The starting design is a 78-residue minibinder set against a ribonuclease P protein component from the Parcubacteria group. The structures and outcomes here all come from computer predictions, and real binding may differ.

Target sequence: MLAKKYRLAKEKDFKKIIASGRSFFSPSFRLRYLATNLDFSRLAVIVSAKISKKATVRNRLKRQMREIIRLNLKQIKPGYDILVYFKNQALGKDYHELEQEFISALKKLRLV

Starting binder sequence: GEEEELEAATERAIWLIDEFVDDKERGYSASFFAFLVNYLKNLLKKLEKTDNKELIKEAKKEIKKVKAAKKAAEKREQ

Predicted structure:
Amino acid sequence: MLAKKYRLAKEKDFKKIIASGRSFFSPSFRLRYLATNLDFSRLAVIVSAKISKKATVRNRLKRQMREIIRLNLKQIKPGYDILVYFKNQALGKDYHELEQEFISALKKLRLV
Amino acid sequence: GEEEELEAATERAIWLIDEFVDDKERGYSASFFAFLVNYLKNLLKKLEKTDNKELIKEAKKEIKKVKAAKKAAEKREQ
């Protein structure tokens, strides 16, 4: 479970990242990110009903990505709000594939 | 060019906004959905100057969906 301070959750913060953030595209997910003045980064994971109509599948993806984030949090560059949302290709990927893709995306963005 | 960038931005916005609309674990406020409607409307105004009829149709469809979510949120808040 990701500690509360590292969770991107407030609507005002979602509004800022939607209006002013930048996007990165990867095969299994998309990232939207925005620099902040905090000493740490905050992350949110969103899984749309478009990915799967089964709540069990959506909850599994959320849980997997949150665990990937939790285990790699120390290497994520501080001072960013990061929104992660899935594409359909995520359904065909296992935990390690998603983790490697996530870390690769962060490296390309220089957020690790 | 500029038209392709607008089209990509509109596709990304539809995708991103729809994630919030379909997030059944969280009840977002009517004010938040109003923000999302306005954001899409601003993109749609620019997009309507192009010949991309399919993306215009998608943006209008998404605006209707977000407006429905806004109405549902208004009821919860009353």

The binder presents two helices and the loop between them. On helix 1, W15, L16 and E19 lie against target Y85 on a strand, while F20 touches target F14, I18, I46 and L83. In the loop, E25 pairs with target K62, Y28 rests on target F14, and S29 hydrogen-bonds to target E11. On helix 2, F32, F35, L36 and Y39 line the target helix that carries I18.

Each mutant is compared with the incumbent, the best design so far. Substitutions are always in the binder, and target residues are marked as such.

## Positions 16 and 35

What does L16->Y/F35->Y, a tyrosine on each helix, do?

It is predicted to be neutral. Y16 keeps leucine's contacts with target R32 and Y85 and adds hydrogen bonds to target S23 and the L31 backbone. However, both tyrosines lose target I18, as does binder F32. Polar gains may offset lost hydrophobic packing, and the starting design stays.

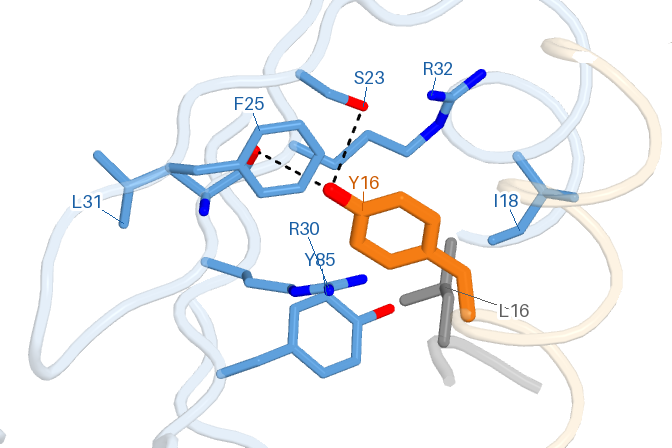
L16->Y near target I18, S23, L31, R32 and Y85, with the old side chain gray, the new one orange and target residues blue. Each close-up shows one of several predicted models, with close polar atoms joined by dashes; a bond that most other predictions lack is treated as absent in the text.

## Positions 20 and 32

How does the binder fare with F20->I/F32->H, replacing a phenylalanine on each helix?

Predicted affinity decreases sharply, and the mutant has no reliable placement. Both original rings touch target F14 and I18. A smaller isoleucine and a more polar histidine probably cover this hydrophobic surface poorly, though their effects cannot be separated.

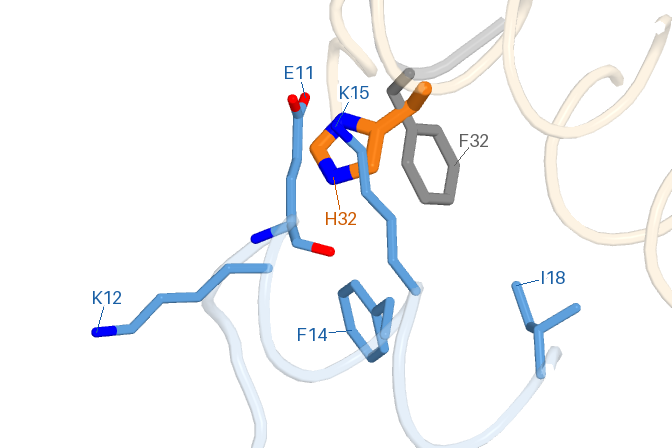
F32->H, overlaid on the earlier pose, near target E11, F14, K15 and I18.

## Positions 26 and 32

What about R26->E/F32->T, in the loop and helix 2?

This is a far poorer predicted binder, whose position on the target is uncertain. R26 only grazes target A9 and F14, whereas F32 spans target E11, F14, K15 and I18. Threonine is too short to do the same, making the lost ring the likelier cause.

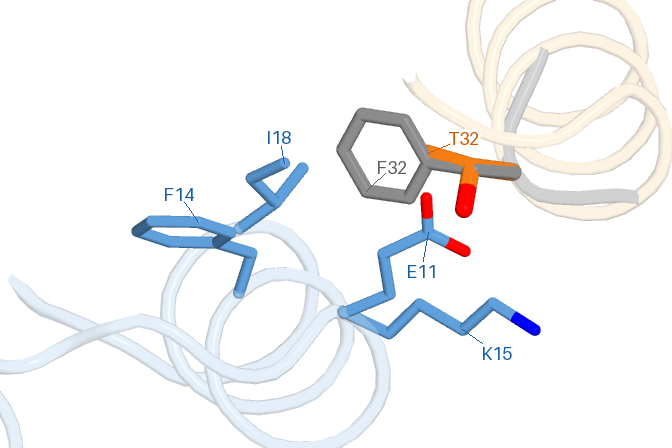
F32->T, overlaid on the earlier pose, near target E11, F14, K15 and I18.

## Positions 16 and 51

Does L16->I/D51->G make a difference?

Predicted affinity is essentially unchanged, so the incumbent stays. On helix 1, I16 keeps target R32 but gives up target I18 and Y85, and binder F35 also leaves target I18. Position 51, in another loop, makes no lasting contact either way. Leucine's exact fit appears dispensable.

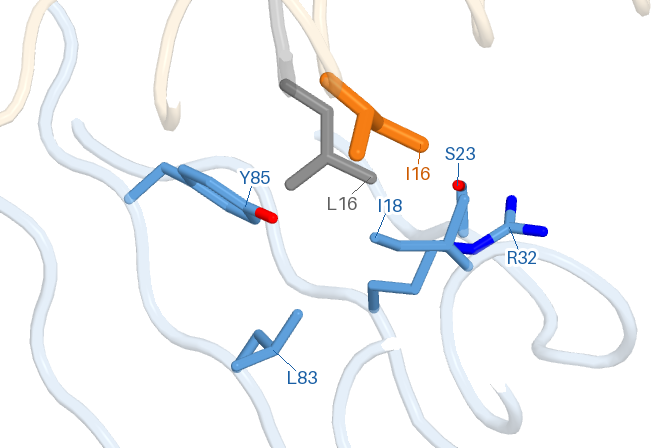
L16->I near target I18, R32 and Y85.

## Positions 20 and 28

What follows from F20->M/Y28->E, in helix 1 and the loop?

The mutant is predicted to bind worse. Methionine retains target F14, I18 and I46 but misses L83. Glutamate abandons the tyrosine's packing on target F14 and just brushes target E11, another acid. Either loss of aromatic surface could be responsible.

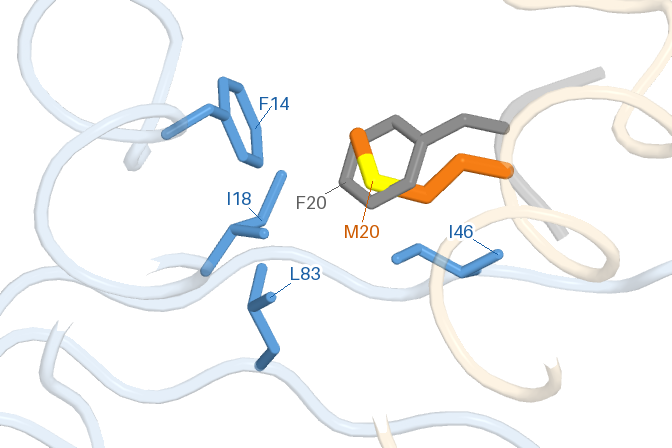
F20->M among target F14, I18, I46 and L83.

## Positions 28 and 29

How do two loop lysines, Y28->K/S29->K, affect the design?

They are predicted to be strongly deleterious, leaving no dependable model of the complex. In the incumbent, Y28 covers target F14 and S29 holds target E11 through backbone and side-chain hydrogen bonds. Lysine might seem a good partner for that acid, but long, flexible chains probably cannot reproduce this close fit.

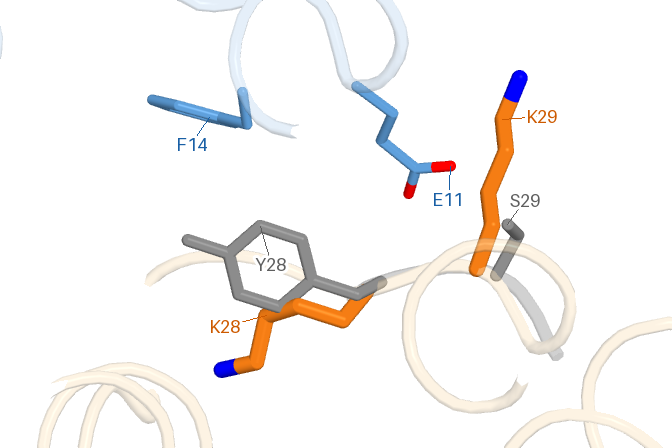
Y28->K/S29->K, overlaid on the earlier pose, near target E11 and F14.

## Positions 22 and 25

What happens with D22->G/E25->R, where helix 1 runs into the loop?

Predicted affinity increases, and this mutant becomes the incumbent. D22 lay against target S48, whereas G22 makes a backbone-to-backbone hydrogen bond with target A49. R25 trades glutamate's salt bridge to target K62 for a hydrogen bond to target N59. A closer backbone approach may explain the gain, though neither substitution is tested alone.

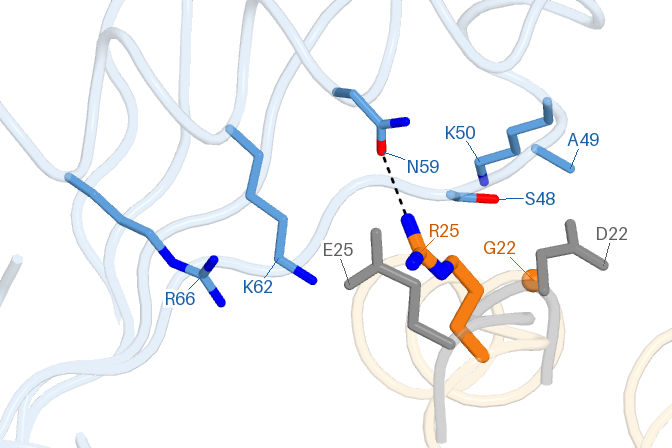
D22->G/E25->R near target S48, A49, N59 and K62.

## Positions 12 and 25

Where does R12->F/R25->K leave the binder?

It is predicted to bind about as well, and is not kept. The pose shifts, with F12 on helix 1 lying against target R30, R32 and Y85 instead of F25. Binder L16 moves from target R32 and Y85 to L83, and K25 loses the bond to target N59. The rearranged contacts seem to balance out.

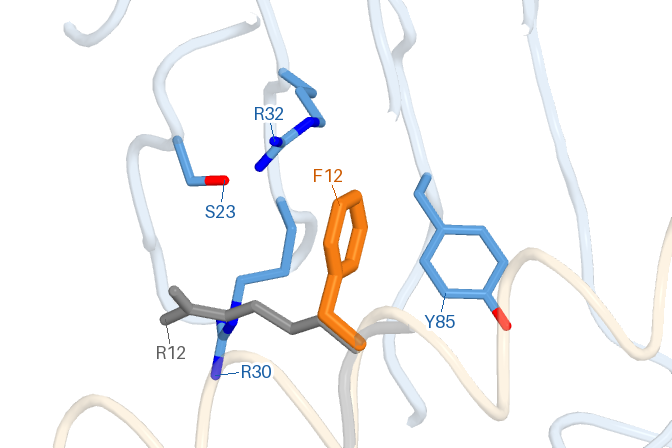
R12->F near target R30, R32 and Y85, with the old binder overlaid on the new pose.

## Positions 12 and 28

And R12->Y/Y28->V, which adds one tyrosine and removes another?

The result is a poorer predicted binder. Y12 leaves target F25 and only skims R30, while the short V28 no longer reaches target F14. As the pose shifts, binder L16 loses target R32 and Y85, and binder E19 loses a salt bridge to target K50. New contacts elsewhere apparently fail to compensate.

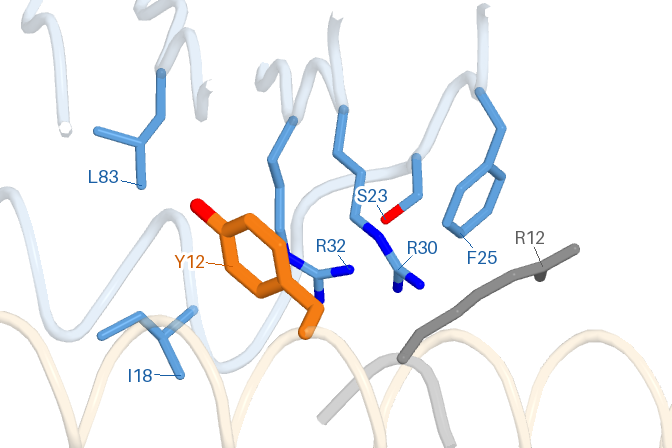
R12->Y near target F25, R30 and R32.

## Positions 15 and 35

What comes of W15->V/F35->E, removing an aromatic from each helix?

The pair is predicted to be neutral and is set aside. W15 now lies on target F25 and R30, and valine keeps only a faint touch of R30. E35 gives up target I18 but forms a salt bridge with target K15. Neither ring looks essential, although the new charge pair could mask a cost.

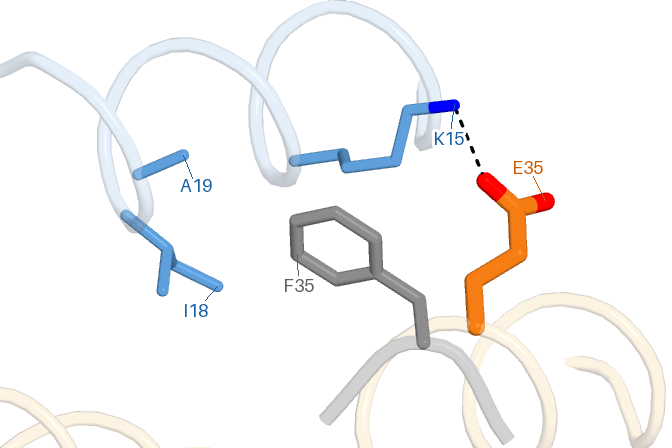
F35->E near target K15 and I18.

## Positions 12 and 26

How does R12->N/R26->F, replacing two arginines, turn out?

Predicted affinity decreases. N12 hardly reaches target F25. In the loop, F26 removes a positive charge from near target R66 but only grazes target K62, and neighboring binder R25 loses its bond to target N59. Relieving the repulsion is not enough, perhaps because the loop is disturbed.

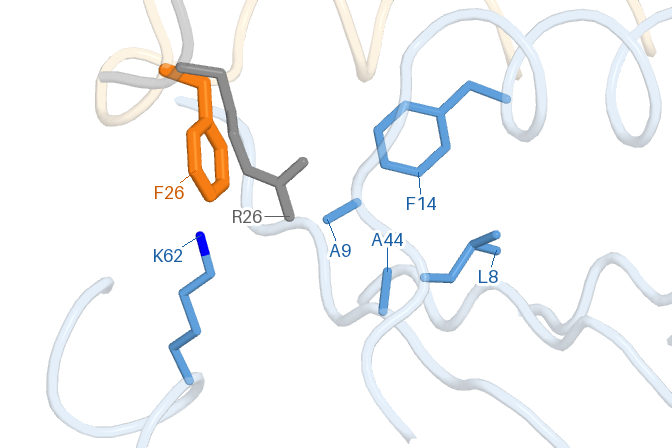
R26->F near target L8, A9, F14 and K62.

## Positions 19 and 28

What is the effect of E19->K/Y28->H?

The mutant is predicted to bind much worse. On helix 1, K19 touches target I46, S48 and Y85, but the salt bridge to target K50 is gone. H28 still rests on target F14. Positive charge near a basic surface is a plausible cause, though the smaller, more polar ring may contribute.

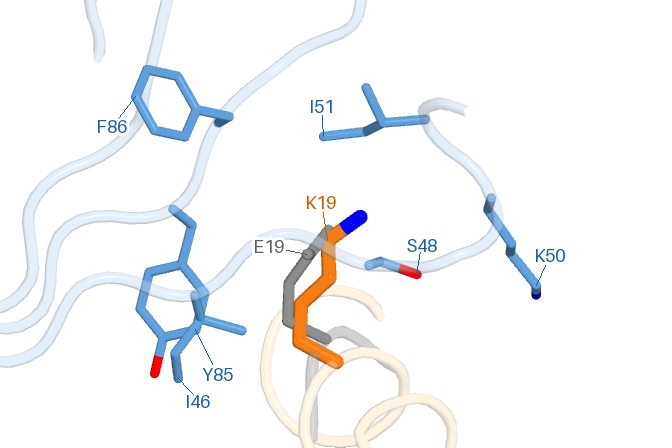
E19->K near target I46, S48, K50 and Y85.

## Positions 12 and 35

What does R12->E/F35->Q bring to the two helices?

It is predicted to be deleterious. E12 exchanges packing on target F25 for a hydrogen bond to target S23 and a salt bridge to target R32. Q35 hydrogen-bonds to target K15, but both it and binder F32 lose target I18. The contacts do not clearly explain the decline, but added polar bonds evidently guarantee no gain.

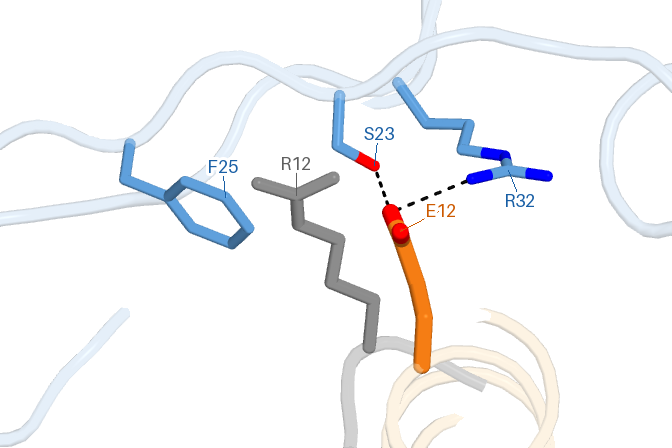
R12->E near target S23, F25 and R32.

## Positions 15 and 24

How does W15->H/K24->E, in helix 1 and the loop, compare?

It is a better predicted binder and takes over as incumbent. Histidine loses tryptophan's packing on target F25 and scarcely meets R30. E24 brushes target A49, where lysine had no stable partner. These contacts explain little, although turning a base into an acid may suit the positively charged target.

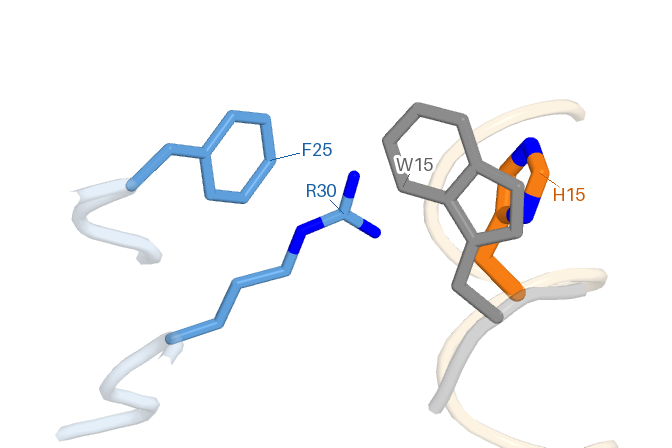
W15->H near target F25 and R30.

## Positions 20 and 26

What happens under F20->I/R26->M?

Predicted affinity falls. I20 keeps only target I18, losing F14, I46 and L83. M26 lies on target F14 and I46 but gives up arginine's hydrogen bond to the target L8 backbone. Binder D23 gains contacts with target V47 and K62, yet these additions seem unable to replace the ring's broad reach.

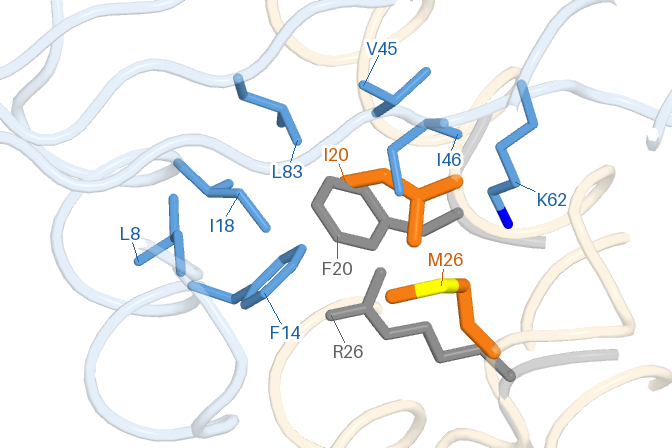
F20->I/R26->M near target L8, F14, I18, I46 and L83.

## Positions 15 and 19

What if the acid moves along helix 1, with H15->E/E19->A?

This is predicted to be beneficial, and the mutant becomes the incumbent. Where histidine had little contact, E15 forms salt bridges with target R30 and K87 and hydrogen-bonds to target Y85. A19 gives up the salt bridge to target K50 but still sits against Y85. On helix 2, F35 and Y39 gain packing on target I18. An acid between basic partners is the likeliest source of the gain.

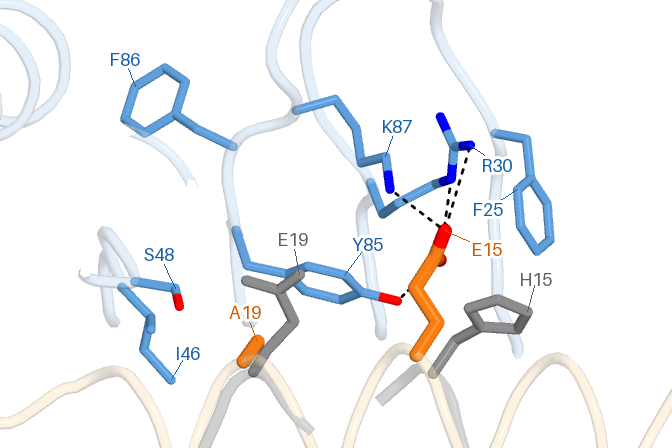
H15->E/E19->A near target R30, Y85 and K87.

## Positions 19 and 20

How does helix 1 respond to A19->G/F20->I?

The mutant is predicted to bind worse. G19 loses target Y85, and binder E15 loses its hydrogen bond to that tyrosine. I20 again reaches only target I18. The missing ring probably matters, and glycine may also loosen the helix.

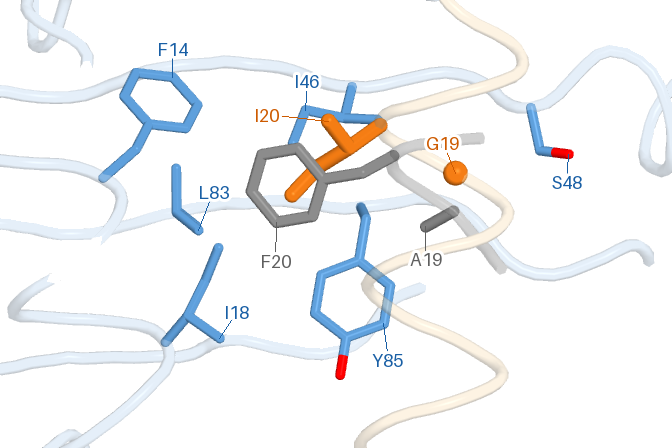
A19->G/F20->I near target F14, I18, I46, L83 and Y85.

## Positions 12 and 25 again

What about R12->N/R25->E, which restores the loop's original glutamate?

Predicted affinity holds roughly level, and the incumbent stays. N12 rests on target F25 as arginine did. E25 swaps the hydrogen bond to target N59 for salt bridges to target R58 and K62. Either charge seems workable here, suggesting that G22 mattered more in the earlier gain, and that F26 was the main liability when paired with N12.

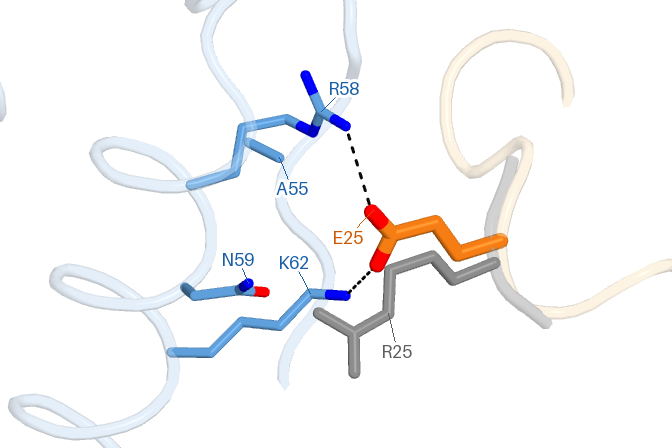
R25->E near target R58, N59 and K62.

## Positions 12 and 22

What does R12->I/G22->H do to helix 1?

It is predicted to be neutral and is not adopted. I12 preserves the contact with target F25. H22 keeps the backbone hydrogen bond to target A49 and adds packing on target S48 and K50. That bond does not require glycine, so removing the aspartate may have counted for more than making room.

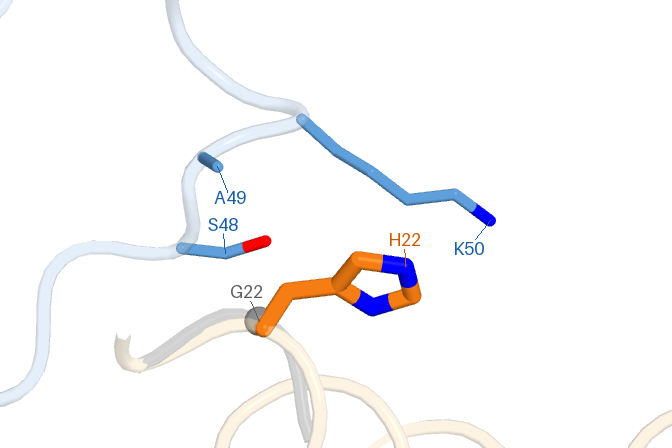
G22->H near target S48, A49 and K50.

## The resulting design

The best design carries W15->E/E19->A/D22->G/K24->E/E25->R. It is a far better predicted binder than the start, and its interface is modelled with confidence.

Final binder sequence: GEEEELEAATERAIELIDAFVGDERRGYSASFFAFLVNYLKNLLKKLEKTDNKELIKEAKKEIKKVKAAKKAAEKREQ

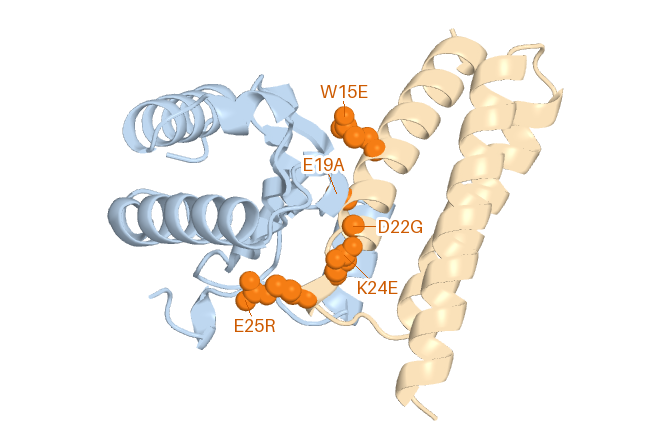
The final complex, with the target pale blue, the binder pale orange and side chains that differ from the start as orange spheres.

## What this target wants

The predictions favor an aromatic core of binder F20, Y28 and F32 around target F14 and I18, with F20 also reaching target I46 and L83. Every mutant that replaces one of these rings is a poorer predicted binder, although each carries a second substitution. S29, bonded to target E11, is also worth keeping.

Around that core, the predictions favor an acid at binder position 15 facing target R30, Y85 and K87, alanine at 19, and a backbone at 22 that can bond to target A49, as with glycine or histidine. Glutamate at 24 may help. Binder positions 12, 16, 25 and 35 accept several kinds of side chain, though not every combination.

They disfavor smaller or more polar residues in the core, lysines at binder positions 28 and 29, and probably lysine at 19. Replacing binder R26 never pays off, and extra polar bonds are no sure gain when they cost hydrophobic packing.